The target was a dienelactone hydrolase domain-containing protein from Dothideomycetidae, possibly a single domain of it.

Target sequence: MPDLFEGDPVPLNKPEGFDLMAWLGKGGPEGKGHGPGQVDPIVEAVIKEMKGSMGVKKIGSVGYCFGAKYVARFGAKGKGIDVGCMAHPSFVDAEELKAMVAPLSIAAAETDAIFPAEKRRESEDILKNMDLPYQMSLYSDVEHGFAVRADMSNKLAKFAKEAAFLQHVQWFDEFVKGQRDIAA

Starting minibinder, 67 residues: DDDDRLFRFPGFALFFFRDDDEDYVIIVFDLFRLRRRGFLVRSRDLREALRAAVDLIEEELRRRRRR

A model of the two together, with the target as the first chain:
């Protein structure tokens, strides 16, 4: 496998006034943006190859931060993801969530400026009016990013990171391995 | 005070499937690089495969934060 993390990362010592929203829309100072117009074709191409030439029948996906947006986008009917998970999701629009058909498990952080309590409640209201299986958990005293980075000296943060991981493994065990058509 | 959390967010999505050998294969997307990148984690145990993928993401995030 080639190196997965080469190329044009967000700078570690970002300039003063780095604007994530502009980076998503325009790619910061260097690019064309990192929104659906740029990401969708990449995800589409991989899913097409998996389902086509590789003969894949079932795809599970978990998205962290704004990766969750593409779990939602590609968890819609005919889009290729069969079972979805999210942790501290970022920028998942209400309409993207409403379009999902894949079973969805969300692990949420108590303190998250991008997925605050109001957005979490809105997401619950949306999901309860849909026919897909869903799960949402809230972990106290953790922040955005907790599922992929944790202060291991903080016992509660360590617990929350592990619990969110196991939550998603169990979700995939239920819906990928034992999967039936959820519409049935 | 900390817009760094907003501006340093990982943008990762994992996609996985079971291949003909009944191994789980995981592809990791780094959405900041806008490239089709993947790694192969071959395991008959989904938990082990996903753990390896999450550990690689965490290691990459640590690398990005080095001085």
């Amino acid at each position: 496998m080639p190196d997965l993390f080469e190329g044009d990362p967000v700078p570690l010592n970002k300039p003063e006034g780095f604007d994530l929203m502009a980076w998503l829309g325009k790619g910061g100072p260097e690019g064309k943006g990192h929104g659906p117009g740029q990401v969708d074709p990449i995800v589409e191409a991989v899913i097409k190859e998996m389902k086509g030439s590789m003969g894949v029948k079932k795809i599970g996906s978990v998205g962290y931060c704004f990766g969750a947006k593409y779990v939602a986008r590609f968890g819609a009917k005919g889009k290729g993801i069969d079972v979805g998970c999210m942790a501290h999701p970022s920028f998942v629009d209400a309409e993207e969530l409403k379009a999902m058909v894949a079973p969805l498990s969300i692990a949420a952080a108590e303190t998250d400026a991008i997925f605050p309590a109001e957005k979490r409640r809105e997401s619950e209201d949306i999901l309860k009016n849909m026919d897909l299986p869903y799960q949402m958990s809230l972990y106290s005293d953790v922040e955005h990013g907790f599922a992929v980075r944790a202060d291991m000296s903080n016992k509660l943060a360590k617990f929350a990171k592990e619990a969110a991981f196991l939550q998603h493994v169990q979700w995939f065990d239920e819906f990928v391995k034992g999967q039936r058509d959820i519409a049935a | 005070d900390d817009d760094d959390r907003l501006f340093r967010f990982p943008g990762f999505a994992l996609f996985f499937f079971r291949d003909d050998d009944e191994d789980y294969v995981i592809i990791v997307f780094d959405l900041f690089r806008l490239r089709r990148r993947g790694f192969l984690v071959r395991s008959r145990d989904l938990r082990e495969a996903l753990r390896a993928a999450v550990d690689l993401i965490e290691e990459e995030l640590r690398r990005r934060r080095r001085r």

The site centred on the target's strand from Ile59 to Tyr64, which paired through backbone hydrogen bonds with the binder's first strand. Binder phenylalanines covered a neighbouring hydrophobic face that included target Ile42, Val43, Val46 and Met50. The binder's second helix lay against target Val148, Phe165 and Phe172, with salt bridges to target Lys161 and Glu162.

All structures and binding outcomes here were computed, not measured. Each variant was built on the incumbent, the best design up to that point.

The first variant put leucine in place of Asp30, and predicted affinity was lower. The aspartate had no steady partner, whereas the leucine lay against target Tyr64. However, the binder adopted a different pose, so the added hydrophobic contact may have come at the expense of the overall fit.

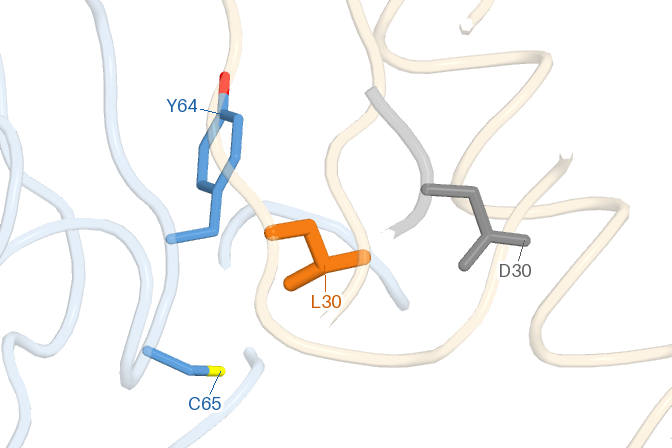
Leucine (orange) in place of Asp30 (gray), with target Tyr64 and Cys65 (blue) and the old binder overlaid on the new pose. Only one of the repeated predictions is pictured each time, with dashes for its possible hydrogen bonds; the text goes by what most predictions agree on, which may be fewer bonds.

Alanine in place of Arg8, tyrosine in place of Phe16, glutamate in place of Arg47 and serine in place of Glu60 together lowered predicted affinity. Binder Tyr16 kept the phenylalanine's contacts, and positions 8 and 60 lost only glancing ones. Binder Glu47 met target Phe165 and Val169 but brought its negative charge near target Glu162. Repulsion was a plausible cost, though it could not be separated from the other replacements or a shift in pose.

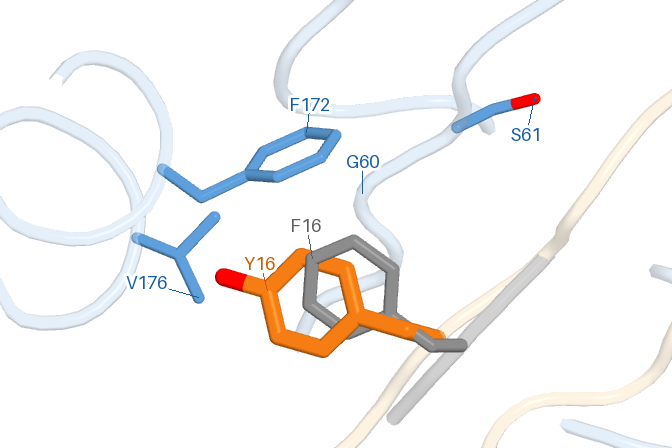
Tyrosine in place of Phe16, with target Gly60, Phe172 and Val176.

With phenylalanine in place of both Arg8 and Arg63, isoleucine in place of Arg47 and alanine in place of Ile57, predicted affinity was far lower. No reliable pose emerged, leaving only the old contacts to reason from. Binder Ile57 had rested on target Tyr64 and Val148, a space alanine might not fill, and binder Arg47 had leaned on target Phe165.

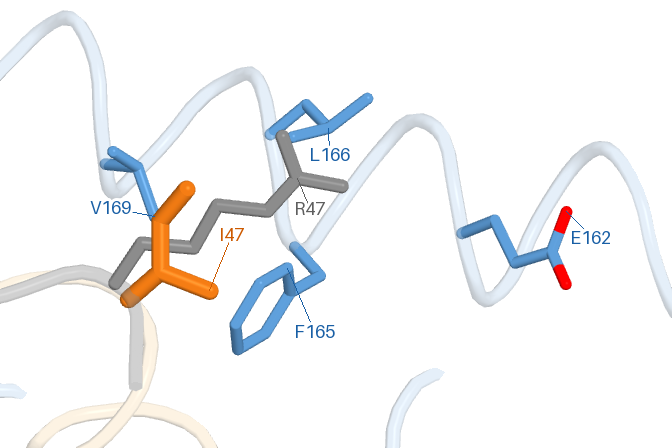
Isoleucine in place of Arg47, with target Glu162, Phe165, Leu166 and Val169.

The next variant carried serine in place of Phe7, leucine in place of both Pro10 and Glu58, and tryptophan in place of Arg64. Its predicted affinity was much lower, and the binder could not be placed with confidence. Binder Pro10 had touched target Cys65, while binder Glu58 had formed a salt bridge with target Lys161. Losing the proline's rigidity or that charge pair could have contributed.

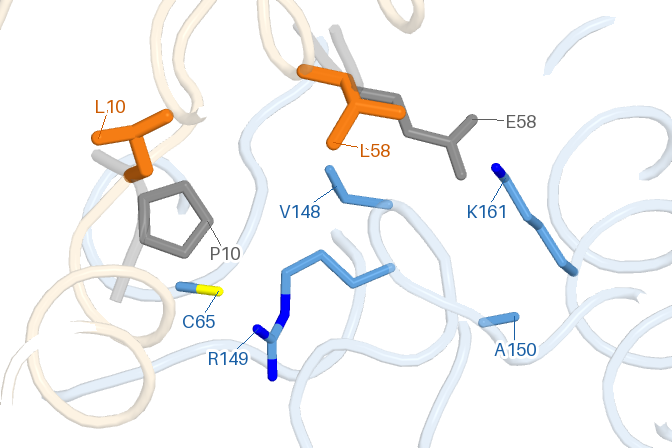
Leucine in place of Pro10 and of Glu58, with target Cys65, Val148, Arg149 and Lys161.

Glutamate in place of Phe12 gave lower predicted affinity. The backbone hydrogen bond to target Tyr64 disappeared, and the glutamate only grazed that residue and target Gly67 as the pose shifted. Glutamate favors strands less than phenylalanine does, so a side-chain change may have loosened a pairing made by the backbone.

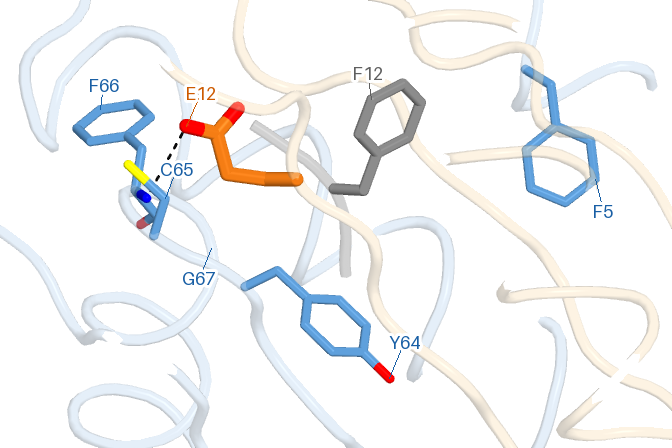
Glutamate in place of Phe12, with target Tyr64 through Gly67.

Isoleucine in place of Arg5 made predicted affinity far higher. The arginine, in the binder's first helix, had lacked a stable contact, but the isoleucine settled against target Trp23, whose broad ring suits a nonpolar partner. The pose also adjusted: binder Pro10 gained a backbone hydrogen bond with target Phe66, and binder Leu31 and Phe32 reached target Val43 and Leu24, respectively. The benefit probably combined the new anchor with this reseating. This variant displaced the starting design as the incumbent.

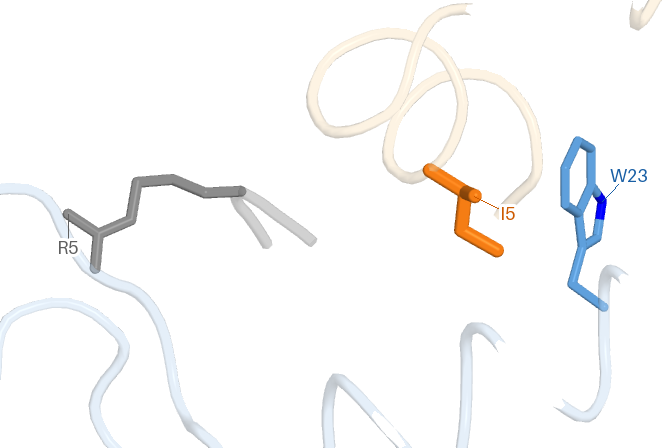
Isoleucine in place of Arg5, with target Trp23 and the old binder overlaid on the new pose.

Serine in place of Arg8, leucine in place of Phe9, valine in place of Phe17 and asparagine in place of Arg36 left predicted affinity far below the new incumbent's. Binder position 8 lost its backbone hydrogen bond to target Arg149, and position 36 let go of target Ile42 and Ala45. Binder Leu9 no longer reached target Leu20 or Ile114, and binder Val17 traded target Met54 and Val56 for Val176. With backbone bonds to target Gly60 and Phe66 also gone, the damage appeared widely spread.

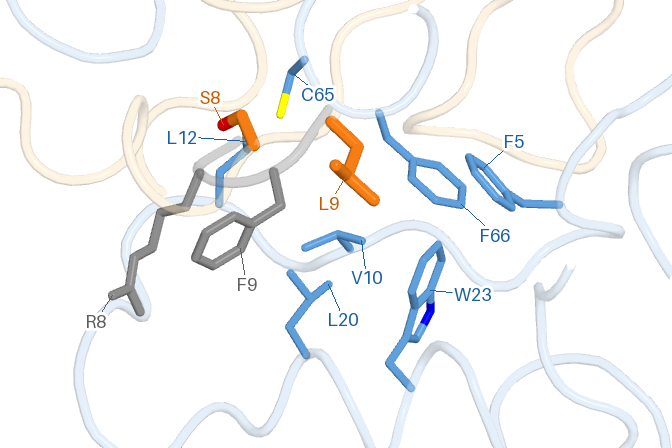
Leucine in place of Phe9 and serine in place of Arg8, with target Leu20, Trp23, Cys65 and Phe66.

With tryptophan in place of Tyr24, predicted affinity was essentially unchanged. The tyrosine had only brushed target Lys177, while the larger ring lay against both Lys177 and Val176. Meanwhile, binder Phe16 lost target Val176 and binder Ile27 lost target Met50, so gains and losses may have cancelled. The replacement was not kept.

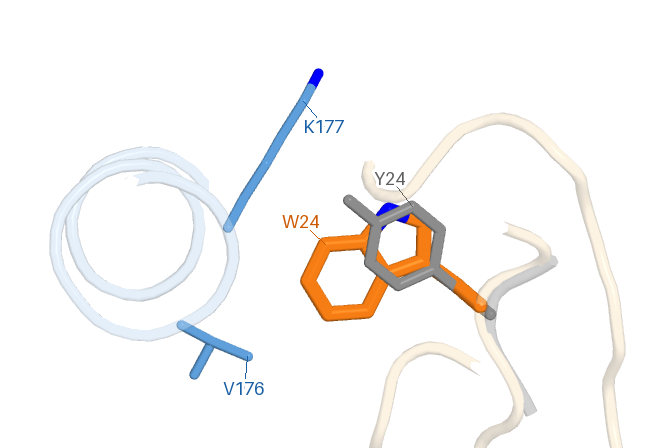
Tryptophan in place of Tyr24, with target Val176 and Lys177.

Serine in place of Gly11 lowered predicted affinity. Where the glycine had made only light contact, the serine nestled against target Phe66 and hydrogen-bonded to its backbone. The pose shifted, binder Pro10 lost its own bond to that residue, and packing was both gained and lost elsewhere. These exchanges did not clearly explain the decline.

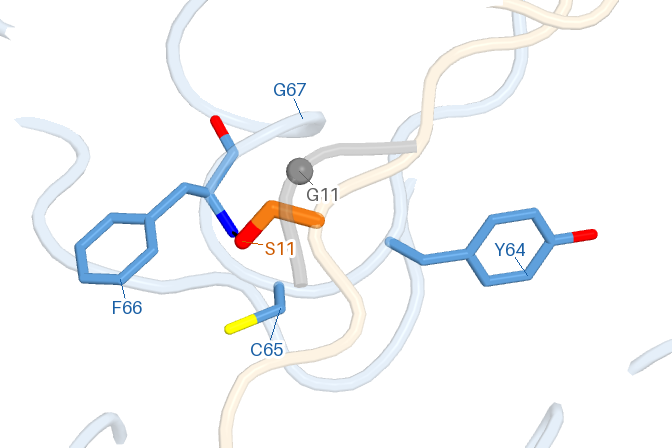
Serine in place of Gly11, with target Tyr64 through Gly67.

Another variant combined tyrosine in place of both Phe9 and Ile27, leucine in place of Phe32 and valine in place of Leu61, and predicted affinity was higher. Binder Tyr9 kept a ring against target Leu20 and Ile114, met target His144, and added a hydrogen bond to the backbone of target Gly17. Binder Tyr27 stayed on target Met50, binder Leu32 retained only target Trp23 and Phe66, and position 61 moved from target Val148 to Arg149. The new hydrogen bond may have helped, but no replacement was tested alone. All four joined Ile5 in the incumbent.

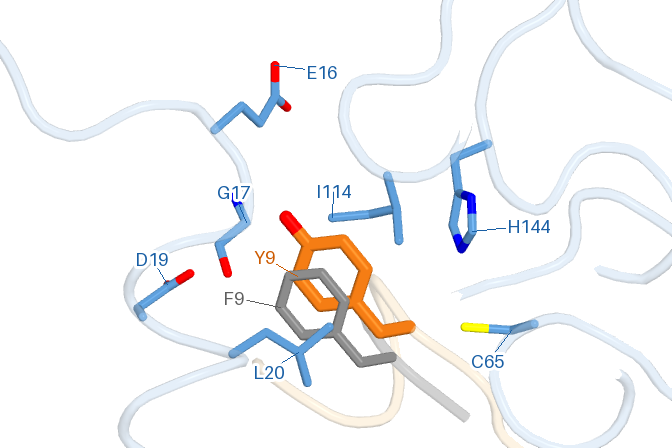
Tyrosine in place of Phe9, with target Gly17, Leu20, Ile114 and His144.

Serine in place of Gly11, leucine in place of both Phe15 and Phe16, and arginine in place of Leu32 brought predicted affinity down. Binder Leu15 lost target Val43 and Ser61, while binder Leu16 kept its backbone pairing. Binder Arg32 held target Trp23 but not Phe66, and the binder's first helix slipped off that tryptophan. Thinner packing and the loss of this anchor were both plausible causes.

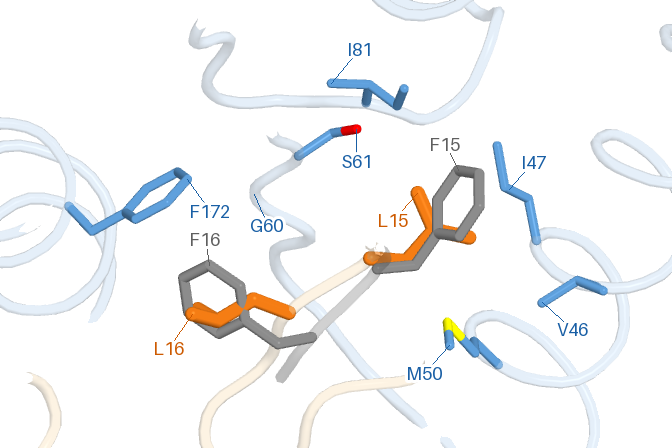
Leucine in place of Phe15 and of Phe16, with target Val46, Met50, Gly60, Ile81 and Phe172.

For tyrosine in place of Phe12, glutamate in place of Leu32, glutamine in place of Leu34 and methionine in place of Arg47, predicted affinity was far lower. Binder positions 12 and 47 kept their partners. Binder Gln34 exchanged some hydrophobic packing for hydrogen bonds to target Gly33 and His34, and binder Glu32 lost target Phe66. Charges of both signs at position 32 had now accompanied a decline, suggesting that its aromatic neighbours preferred a nonpolar side chain.

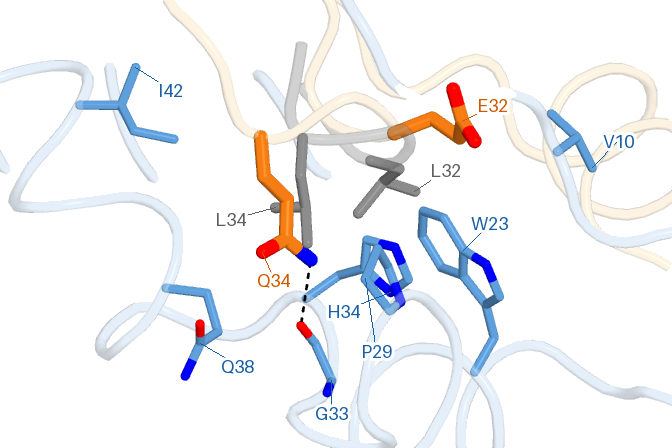
Glutamine in place of Leu34 and glutamate in place of Leu32, with target Trp23, Gly33, His34 and Gln38.

Serine in place of Gly11, leucine in place of Phe16, glycine in place of Arg35 and arginine in place of Leu46 left predicted affinity about the same. Binder Leu16 kept its backbone bond to target Gly60 but lost target Phe172 and Val176. Binder Arg46 gave up target Phe172 and Lys177 for a salt bridge with target Asp173. That bridge might have offset the lost packing and the serine, which had been unfavorable alone. The incumbent stayed.

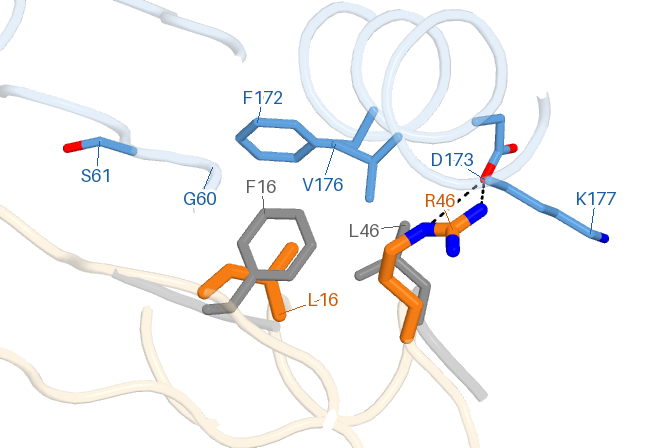
Leucine in place of Phe16 and arginine in place of Leu46, with target Gly60, Phe172, Asp173 and Val176.

Threonine in place of Asp2, methionine in place of Arg8, isoleucine in place of Leu34 and alanine in place of Leu46 sent predicted affinity sharply lower. There was no dependable pose to inspect. In the incumbent, binder Asp2 had hydrogen-bonded to target Trp23, binder Arg8 had formed a salt bridge with target Asp19, and both leucines had supplied packing. Disturbing several supports at once may have been too much.

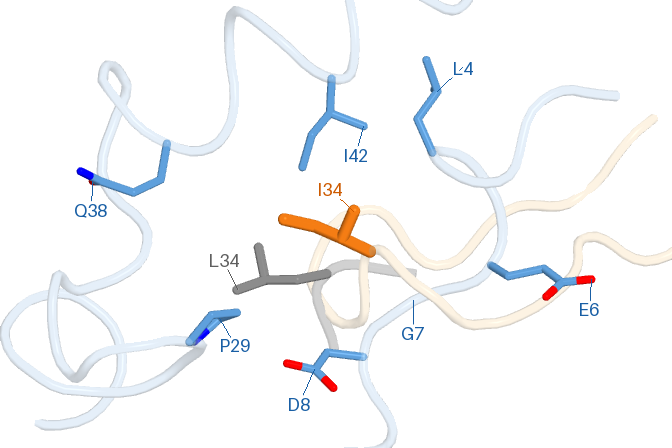
Isoleucine in place of Leu34, with target Pro29, Gln38 and Ile42.

Proline in place of Leu34 made no appreciable difference to predicted affinity and was not adopted. The leucine had touched target Pro29, His34, Gln38, Val39 and Ile42, of which the proline kept only Ile42. Binder Pro10 regained its backbone bond with target Phe66. Either the leucine's broad contact was worth little, or gains elsewhere made up for it.

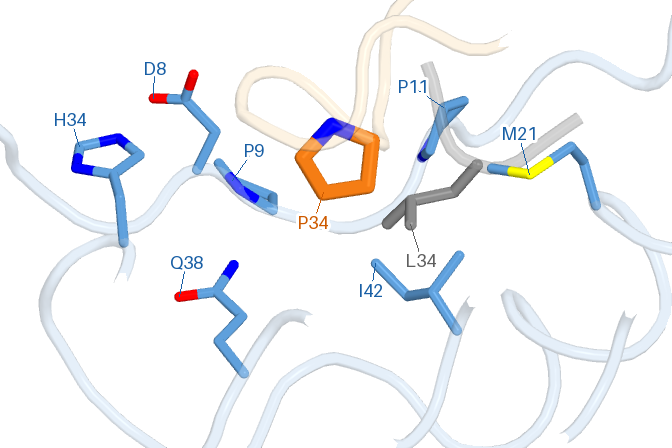
Proline in place of Leu34, with target His34, Gln38 and Ile42.

The best design overall carried Ile5, Tyr9, Tyr27, Leu32 and Val61. Its predicted affinity was far higher than the starting design's, and its interface was modelled with confidence.

Final sequence: DDDDILFRYPGFALFFFRDDDEDYVIYVFDLLRLRRRGFLVRSRDLREALRAAVDLIEEEVRRRRRR

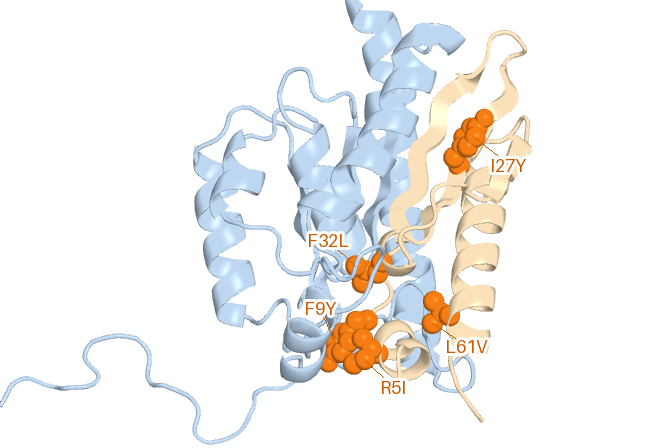
The final complex, with the target pale blue, the binder pale orange and the replaced side chains as orange spheres.

The predictions favored a binder that paired its backbone at positions 12, 14 and 16 with the target's strand and covered the surfaces on either side with large hydrophobic groups. Binder Phe15, Phe17, Tyr27, Phe29 and Leu31 covered the face around target Val43 and Met50. Binder Phe16, Leu50, Val54 and Ile57 covered the region of target Phe172, Phe165 and Val148. Complementary charges completed the fit, with binder Arg8, Arg51 and Glu58 opposite target Asp19, Glu162 and Lys161.

The clearest predicted gain came from a nonpolar side chain at binder position 5, against target Trp23. Grouped replacements gave weaker support for an aromatic residue, preferably tyrosine, at position 9 and a nonpolar one at 32, while positions 24 and 34 tolerated some change. The predictions argued against leucine at 30, glutamate at 12 and serine alone at 11, and less directly against a charge at 32, an acid at 47 or shrinking several interface side chains together.